# Side-chain preferences of a minibinder against YdfG

An isoleucine on one strand of the target, the NADP-dependent 3-hydroxy acid dehydrogenase YdfG from Bacteroidota, meets a 63-residue minibinder in two ways: its backbone pairs with a binder strand, and its side chain lies against nonpolar binder residues. All structures and binding effects described here come from computation rather than measurement.

Target sequence: MIDTNIKGLLYISRIVSEKMKERGYGHIINVGSIAGKSVYPAGNVYCATKHAVDALSKGMLMDLYPYNIKVSQICPGAVETEFSEVRFKGDKAKAASVYKGFTPLSAEDVADVIRYMVTAPPHVNIADVVIMPTAQASPTLIKKE

Starting binder sequence: MALYLRVGNKEVLFISDELPAEIAMFDFPDPGARAELTDADTGERRAYRYDPEEDRWVEVPVQ

This is the structural model for those sequences.
């Protein structure tokens, strides 16, 4: 079961990488998951998809680094997702209740790391970042209280 | 989703099949910054520029 979304992303990345080669610089950041680093019960297709993202990111790095193009990935654990517009209109307490028992990553937590990766000096590529809530040790090991 | 971001002399492509890639564009409030979102499933494109006077991204026509 091949994810059509992955094929679309590969097509877009090829077009943009050719533009970057012509300009002589660029940075591609693949947003993966800790599910691309390990597997868990009942998640086999999802984990396989995320492992494909991990492999593709590494392959892109090998193919594009000679052209002064950085390739990186960020692999989050649990991230608080947005719900309907009504539930997120200033009601942070209701949104936080979805992750009762621990504090998941916020979108801001992930964005701060991405900014750090993008602003690294030209000679530095932060190639692979795993970021998790402190309460999480793997896709399935979450300390809830 | 794919987000193509141009800020100064930086060109960054974010590729995500799940997490909203536009998260990254809201942390780059530089004058002259441009962003283009592409939905990998539908091919729908949306374009933005950063407005430093309003301190926000403003949707503009796709080129």
């Amino acid at each position: 079961m091949i994810d059509t979304n992955i094929k679309g992303l590969l097509y877009i990345s090829r077009i943009v990488s050719e533009k970057m080669k012509e300009r002589g610089y660029g940075h591609i950041i693949n947003v993966g998951s800790i599910a691309g680093k390990s597997v868990y019960p009942a998640g086999n297709v999802y984990c396989a998809t995320k492992h494909a993202v991990d492999a593709l990111s590494k392959g892109m790095l090998m193919d594009l680094y000679p052209y002064n193009i950085k390739v990186s990935q960020i692999c989050p654990g649990a991230v608080e997702t947005e719900f309907s517009e009504v539930r997120f209109k200033g009601d942070k307490a209701k949104a936080a209740s979805v992750y009762k028992g621990f504090t998941p990553l916020s979108a801001e937590d992930v964005a701060d790391v991405i900014r750090y990766m993008v602003t690294a000096p030209p000679h530095v590529n932060i190639a692979d970042v795993v970021i998790m809530p402190t309460a999480q040790a793997s896709p399935t090991l979450i300390k809830k209280e | 989703m794919a987000l193509y971001l141009r800020v100064g002399n930086k060109e960054v492509l974010f590729i995500s099949d799940e997490l909203p890639a536009e998260i990254a564009m809201f942390d780059f409030p530089d004058p002259g910054a441009r962003a283009e979102l592409t939905d990998a499933d539908t091919g729908e494109r949306r374009a933005y520029r950063y407005d430093p006077e309003e301190d926000r991204w403003v949707e503009v026509p796709v080129q």

That isoleucine is I29, and the pairing runs from target H27 to V31 along the binder's second strand, with target helices on either side. Every change is made in the binder, and each mutant is compared with the parent sequence, the best design up to that point.

## The paired strand and its surroundings

The first mutant combines E to I at position 11 with L to D at position 19, and predicted affinity falls sharply. In the parent, binder E11 forms a salt bridge with target R23 and rests against Y25, while binder L19 contacts target V31. The mutant cannot be placed reliably. Either the missing salt bridge or a new charge beside valine could be responsible.

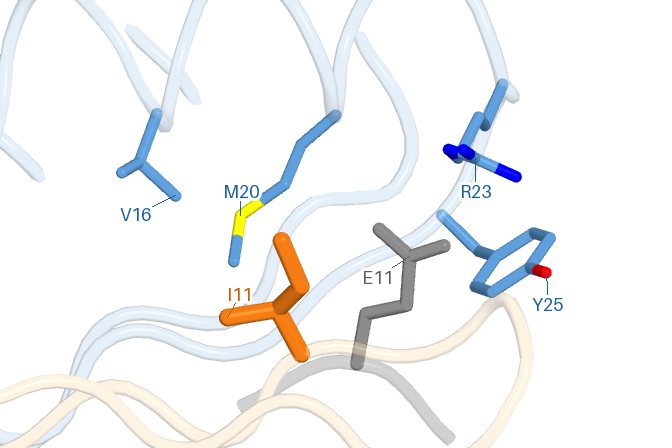
E to I at position 11, overlaid on the parent's pose, with the old side chain gray, the new one orange and target V16, M20, R23 and Y25 blue. Dashes in these pictures mark polar contacts in a single prediction; only those that persist from model to model count as bonds in the text.

With V to Q at position 12 and D to Q at position 41, the design is expected to be a much weaker binder. Binder V12 sits among target H27, I29 and V118, whereas the loop residue D41 only grazes target T4. No dependable binding mode emerges. A polar amide in the valine's largely nonpolar site is the likelier cause, although the changes are not separated.

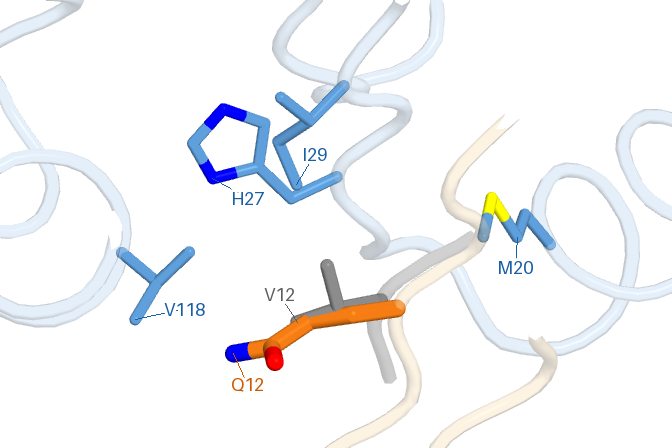
V to Q at position 12, with target M20, H27, I29 and V118.

D to V at position 27 leaves predicted affinity about the same, and the change is not kept. Valine preserves this loop's contacts with target A111 and R115, adds I114 and removes a negative charge near target D112. Elsewhere, the backbone of binder F26 gains a hydrogen bond to target R115, and binder V12 loses target H27. These shifts may offset one another.

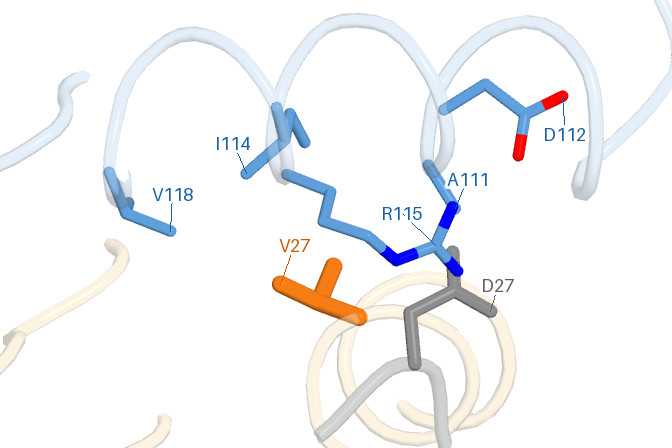
D to V at position 27, with target A111, D112, I114 and R115.

L to I at position 13 is computed to be unfavorable. The leucine lies against target V16 and I28 while its backbone bonds to H27 and I29. Isoleucine is equally large but branches closer to the backbone, so shape may matter here, though the mutant's placement is too uncertain to show how.

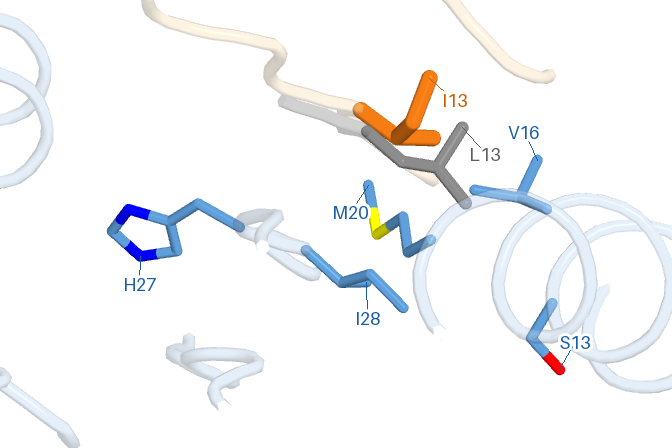
L to I at position 13, with target V16, H27 and I28.

V to E at position 12 is predicted to destabilize the complex. The valine's packing with target H27, I29 and V118 gives way to a poorly defined arrangement. A carboxylate is costly to remove from water, and these mostly nonpolar neighbors probably offer little compensation.

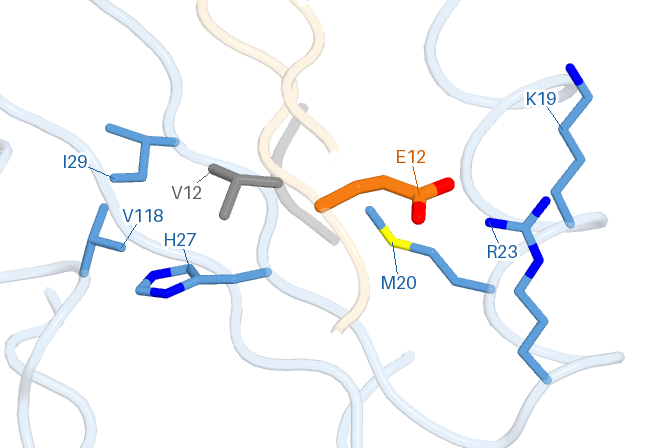
V to E at position 12, with target H27, I29 and V118.

Predicted affinity falls steeply when F to E at position 14 accompanies S to M at position 16. Binder F14 spans target I29 on the strand and I114 and V118 on a helix, and binder S16 touches target V31. The mutant has no trustworthy pose. Exchanging the ring for a charge plausibly disrupts a hydrophobic cluster, but the longer methionine may also contribute.

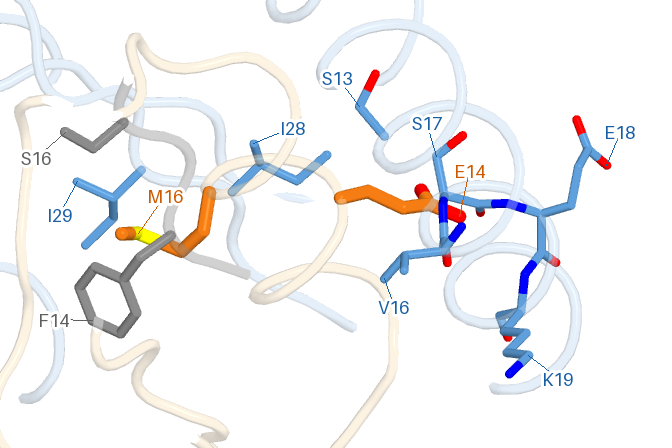
F to E at position 14 and S to M at position 16, overlaid on the parent's pose, with target S13, V16, I28 and I29.

Together, L to A at position 13 and F to P at position 28 are computed to be roughly neutral, so the parent sequence stays. Alanine retains the backbone pairing and target V16 but loses I28, and proline gives up the phenylalanine's contacts with target R115 and V118. New contacts, binder I15 with target I12 and binder D17 with target N5, may compensate.

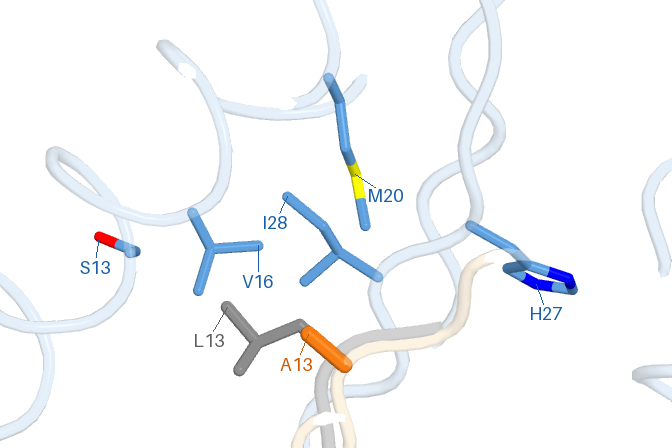
L to A at position 13, with target V16, H27 and I28.

The mutant with A to Q at position 24 is expected to be a weaker binder. This alanine, in the binder's helix, only brushes target I114. Glutamine may be too polar for that neighborhood, but without a reliable model of the mutant the contacts do not settle the matter.

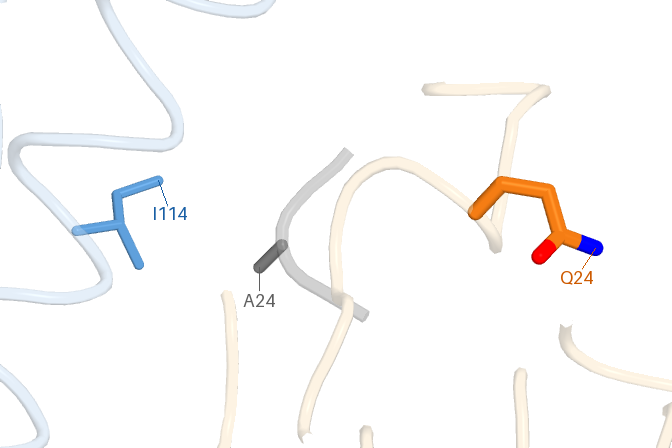
A to Q at position 24, overlaid on the parent's pose, with target I114.

On its own, E to I at position 11 lowers predicted affinity. Isoleucine cannot reproduce the salt bridge to target R23, a plausible reason, though the binding mode is again unresolved. The decline is smaller than in the first mutant, suggesting that aspartate at position 19 adds a penalty there.

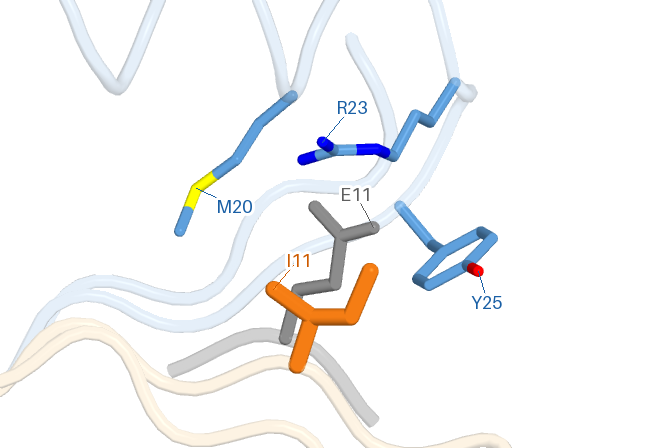
E to I at position 11, with target M20, R23 and Y25.

## The binder helix and its flanking loops

E to D at position 18 has little effect on predicted affinity and is not adopted. The shorter acid still hydrogen-bonds to and rests against target Y46, and it keeps the salt bridge with K50. Either length appears to bring the charge within reach.

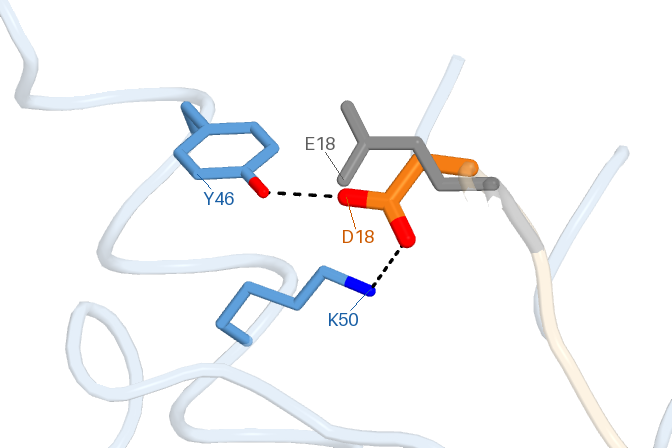
E to D at position 18, with target Y46 and K50.

F to S at position 26 is predicted to stabilize the complex, and this mutant becomes the parent sequence. Neither side chain holds a persistent target contact from this helix position, and binder I15 loses its contact with target S13. The contacts therefore do not explain the gain.

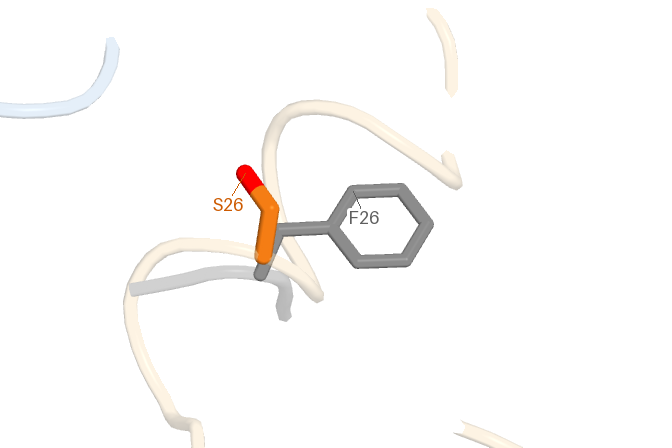
F to S at position 26, with no target residue near enough to be drawn.

With D to E at position 30, predicted affinity rises, and the change is carried forward alongside S26. Neither acid engages the target consistently in this comparison. Glutamate extends the same charge farther from the loop, which might improve attraction to nearby target R115, but that remains an inference.

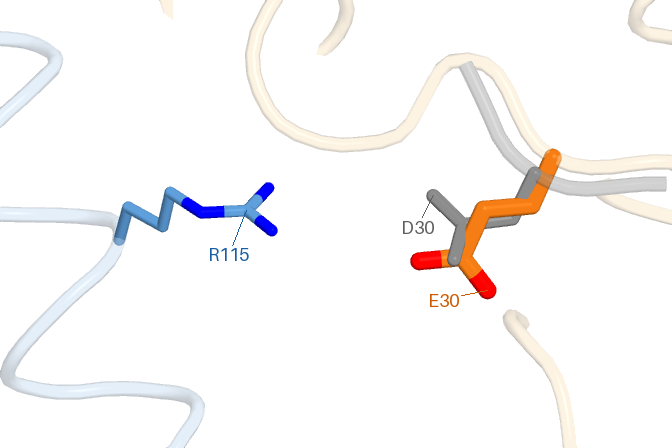
D to E at position 30, with target R115.

A mutant carrying A to I at position 24 and D to P at position 27 is expected to be a stronger binder, and both changes enter the parent sequence. Binder I24 lightly touches target I114, where alanine in the preceding parent has no lasting contact. P27 keeps the packing with target A111 and R115 and hydrogen-bonds to R115 through its own backbone.

Elsewhere, binder K10 gains a hydrogen bond to the backbone of target A120, and binder E18 settles against target K50. Binder I23 trades target A111 for T81, and binder L13 loses target S13. Added nonpolar surface, a stiffer loop and the removal of an acid near target D112 could all help, so neither change can be credited alone.

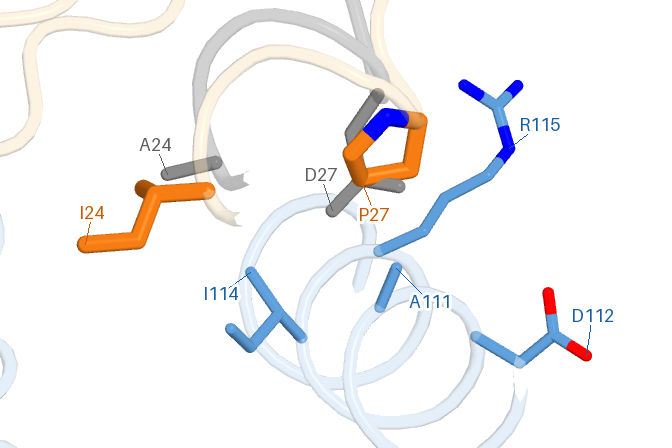
A to I at position 24 and D to P at position 27, with target A111, D112, I114 and R115.

## Packing along the strand and into the helix

The combination of V to A at position 12 and I to A at position 15 is computed to be unfavorable. Binder A12 scarcely reaches target H27, I29 and V118, while A15 keeps its backbone bonds and target L9 but loses N30. Binder K10 also loses target V118, and binder E11 loses its packing with target R23 and backbone bond to H27. Despite new contacts from binder D17 and L19, the strand seems underpacked.

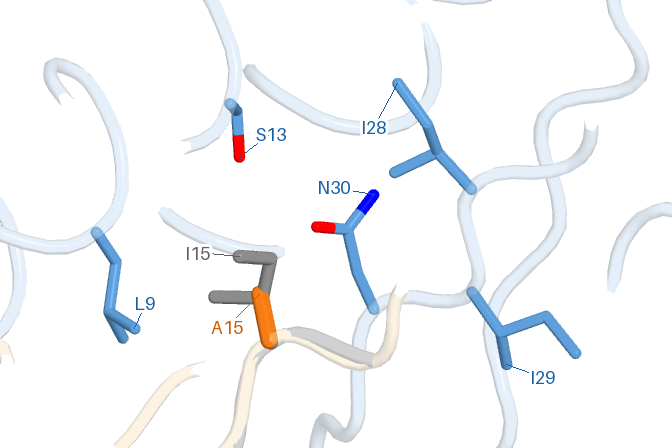
I to A at position 15, with target L9, I28, I29 and N30.

Predicted affinity falls with L to F at position 13. The ring keeps target V16 and I28 and adds I12, yet binder E11 loses its packing against target R23 and its backbone bond to H27. Accommodating the ring may loosen that end of the paired strand.

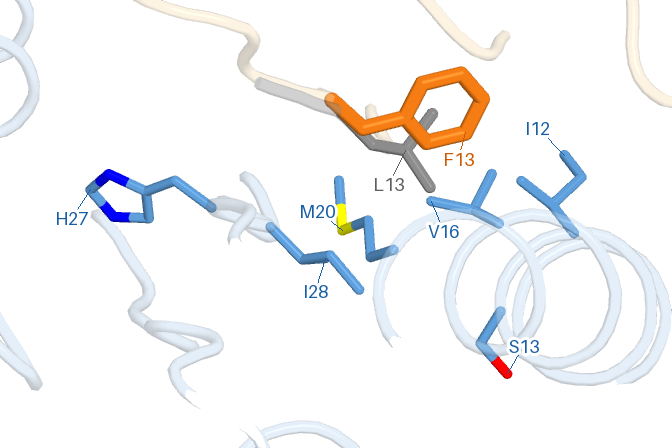
L to F at position 13, with target I12, V16, H27 and I28.

E to D at position 18, now made in the updated parent sequence, is computed to be about neutral. Aspartate maintains the hydrogen bond to target Y46 and the salt bridge with K50, while its packing moves from K50 to Y46. The preserved polar contacts probably account for the tolerance, and glutamate is retained.

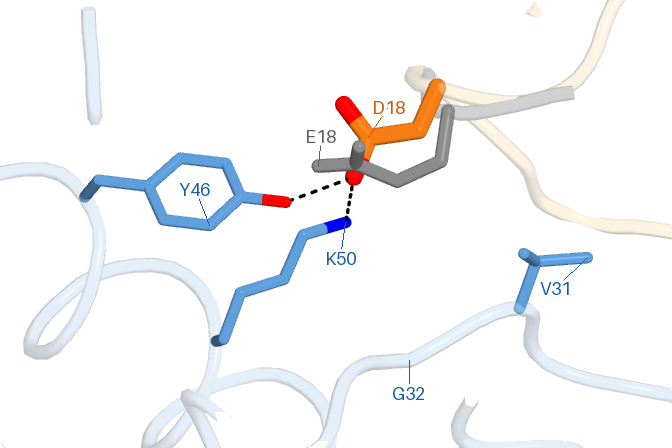
E to D at position 18, with target V31, G32, Y46 and K50.

L to V at position 13 is predicted to destabilize the complex. Valine keeps target V16 but exchanges I28 for M20. Binder Y4 loses a hydrogen bond to target R23, and binder E11 loses its packing with R23 and backbone bond to target H27. As with isoleucine, branching near the backbone may fit poorly. Smaller size alone is a less likely cause, given the tolerated alanine mutant.

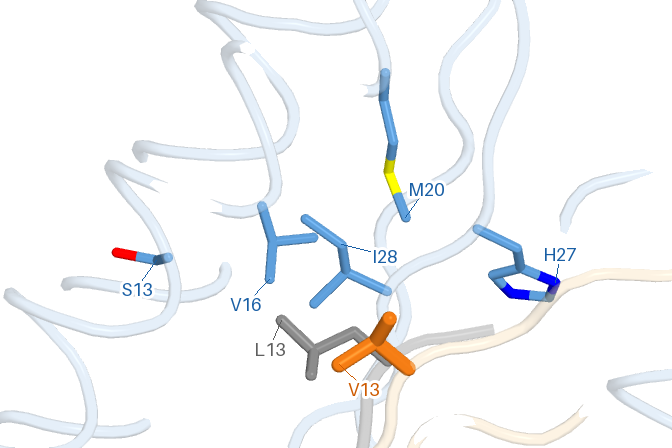
L to V at position 13, with target V16, M20, H27 and I28.

After I to L at position 15, predicted affinity is essentially unchanged, and the parent sequence stands. Leucine holds target L9 and the backbone bonds to I29 and V31, touching I28 in place of N30. This site appears less selective between the two isomers than position 13.

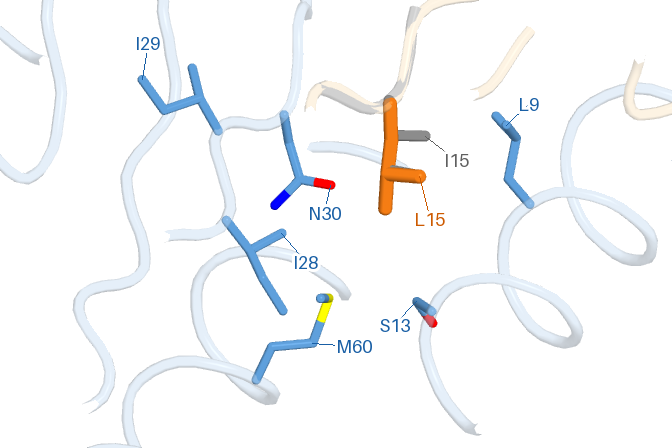
I to L at position 15, with target L9, I28, I29 and N30.

I to V at position 23 is expected to bind about as well as the parent and is not taken up. The shorter helix residue keeps target A107 but loses T81, and binder K10 loses its bond to the backbone of target A120. Neither lost contact seems essential.

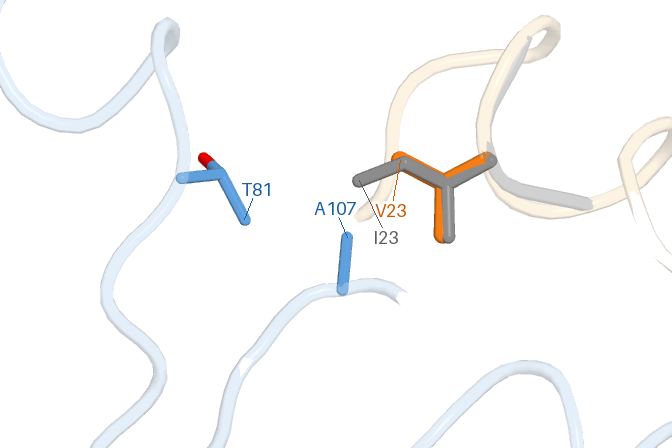
I to V at position 23, with target T81 and A107.

## The interface as a whole

The best design carries F to S at position 26, D to E at position 30, A to I at position 24 and D to P at position 27. It is expected to be a much stronger binder than the starting sequence. Its interface is modelled with confidence and includes a salt bridge between binder E30 and target R115, a contact not established when that change first enters.

Final binder sequence: MALYLRVGNKEVLFISDELPAEIIMSPFPEPGARAELTDADTGERRAYRYDPEEDRWVEVPVQ

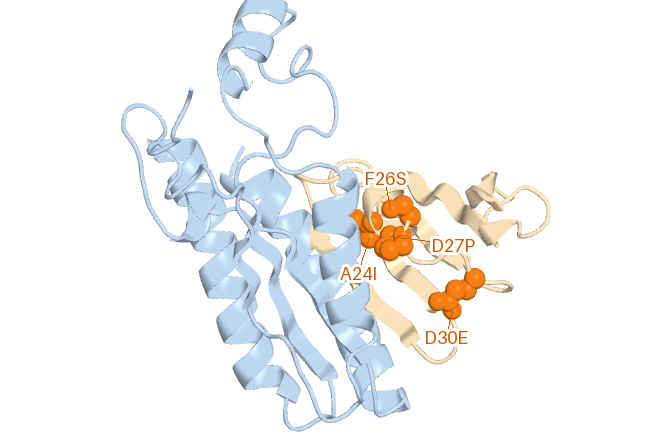
The final complex, with the target pale blue, the binder pale orange and side chains that differ from the start as orange spheres.

The predictions favor a binder strand, positions 11 to 15, that pairs with target H27, I29 and V31 and packs nonpolar side chains on both faces. On one face, binder V12 and F14 cover target I29, I114 and V118. On the other, leucine at position 13 meets target V16 and I28, and isoleucine or leucine at position 15 meets target L9. Alanine at position 13 is tolerated, but is tested only alongside proline at position 28.

Around this core, the models favor acids facing the target's basic residues: glutamate at position 11 for R23, either acid at position 18 for K50 and nearby Y46, and glutamate at position 30 for R115. They also favor serine over phenylalanine at position 26, for reasons the contacts leave open, and binder I24 together with P27. Position 23 accepts isoleucine or valine.

The predictions argue against glutamate at position 12, isoleucine at position 11, glutamine at position 24, and isoleucine, valine or phenylalanine at position 13. With less certainty about the individual positions, paired changes also discourage glutamine at position 12, acids at positions 14 and 19, and trimming positions 12 and 15 together to alanine.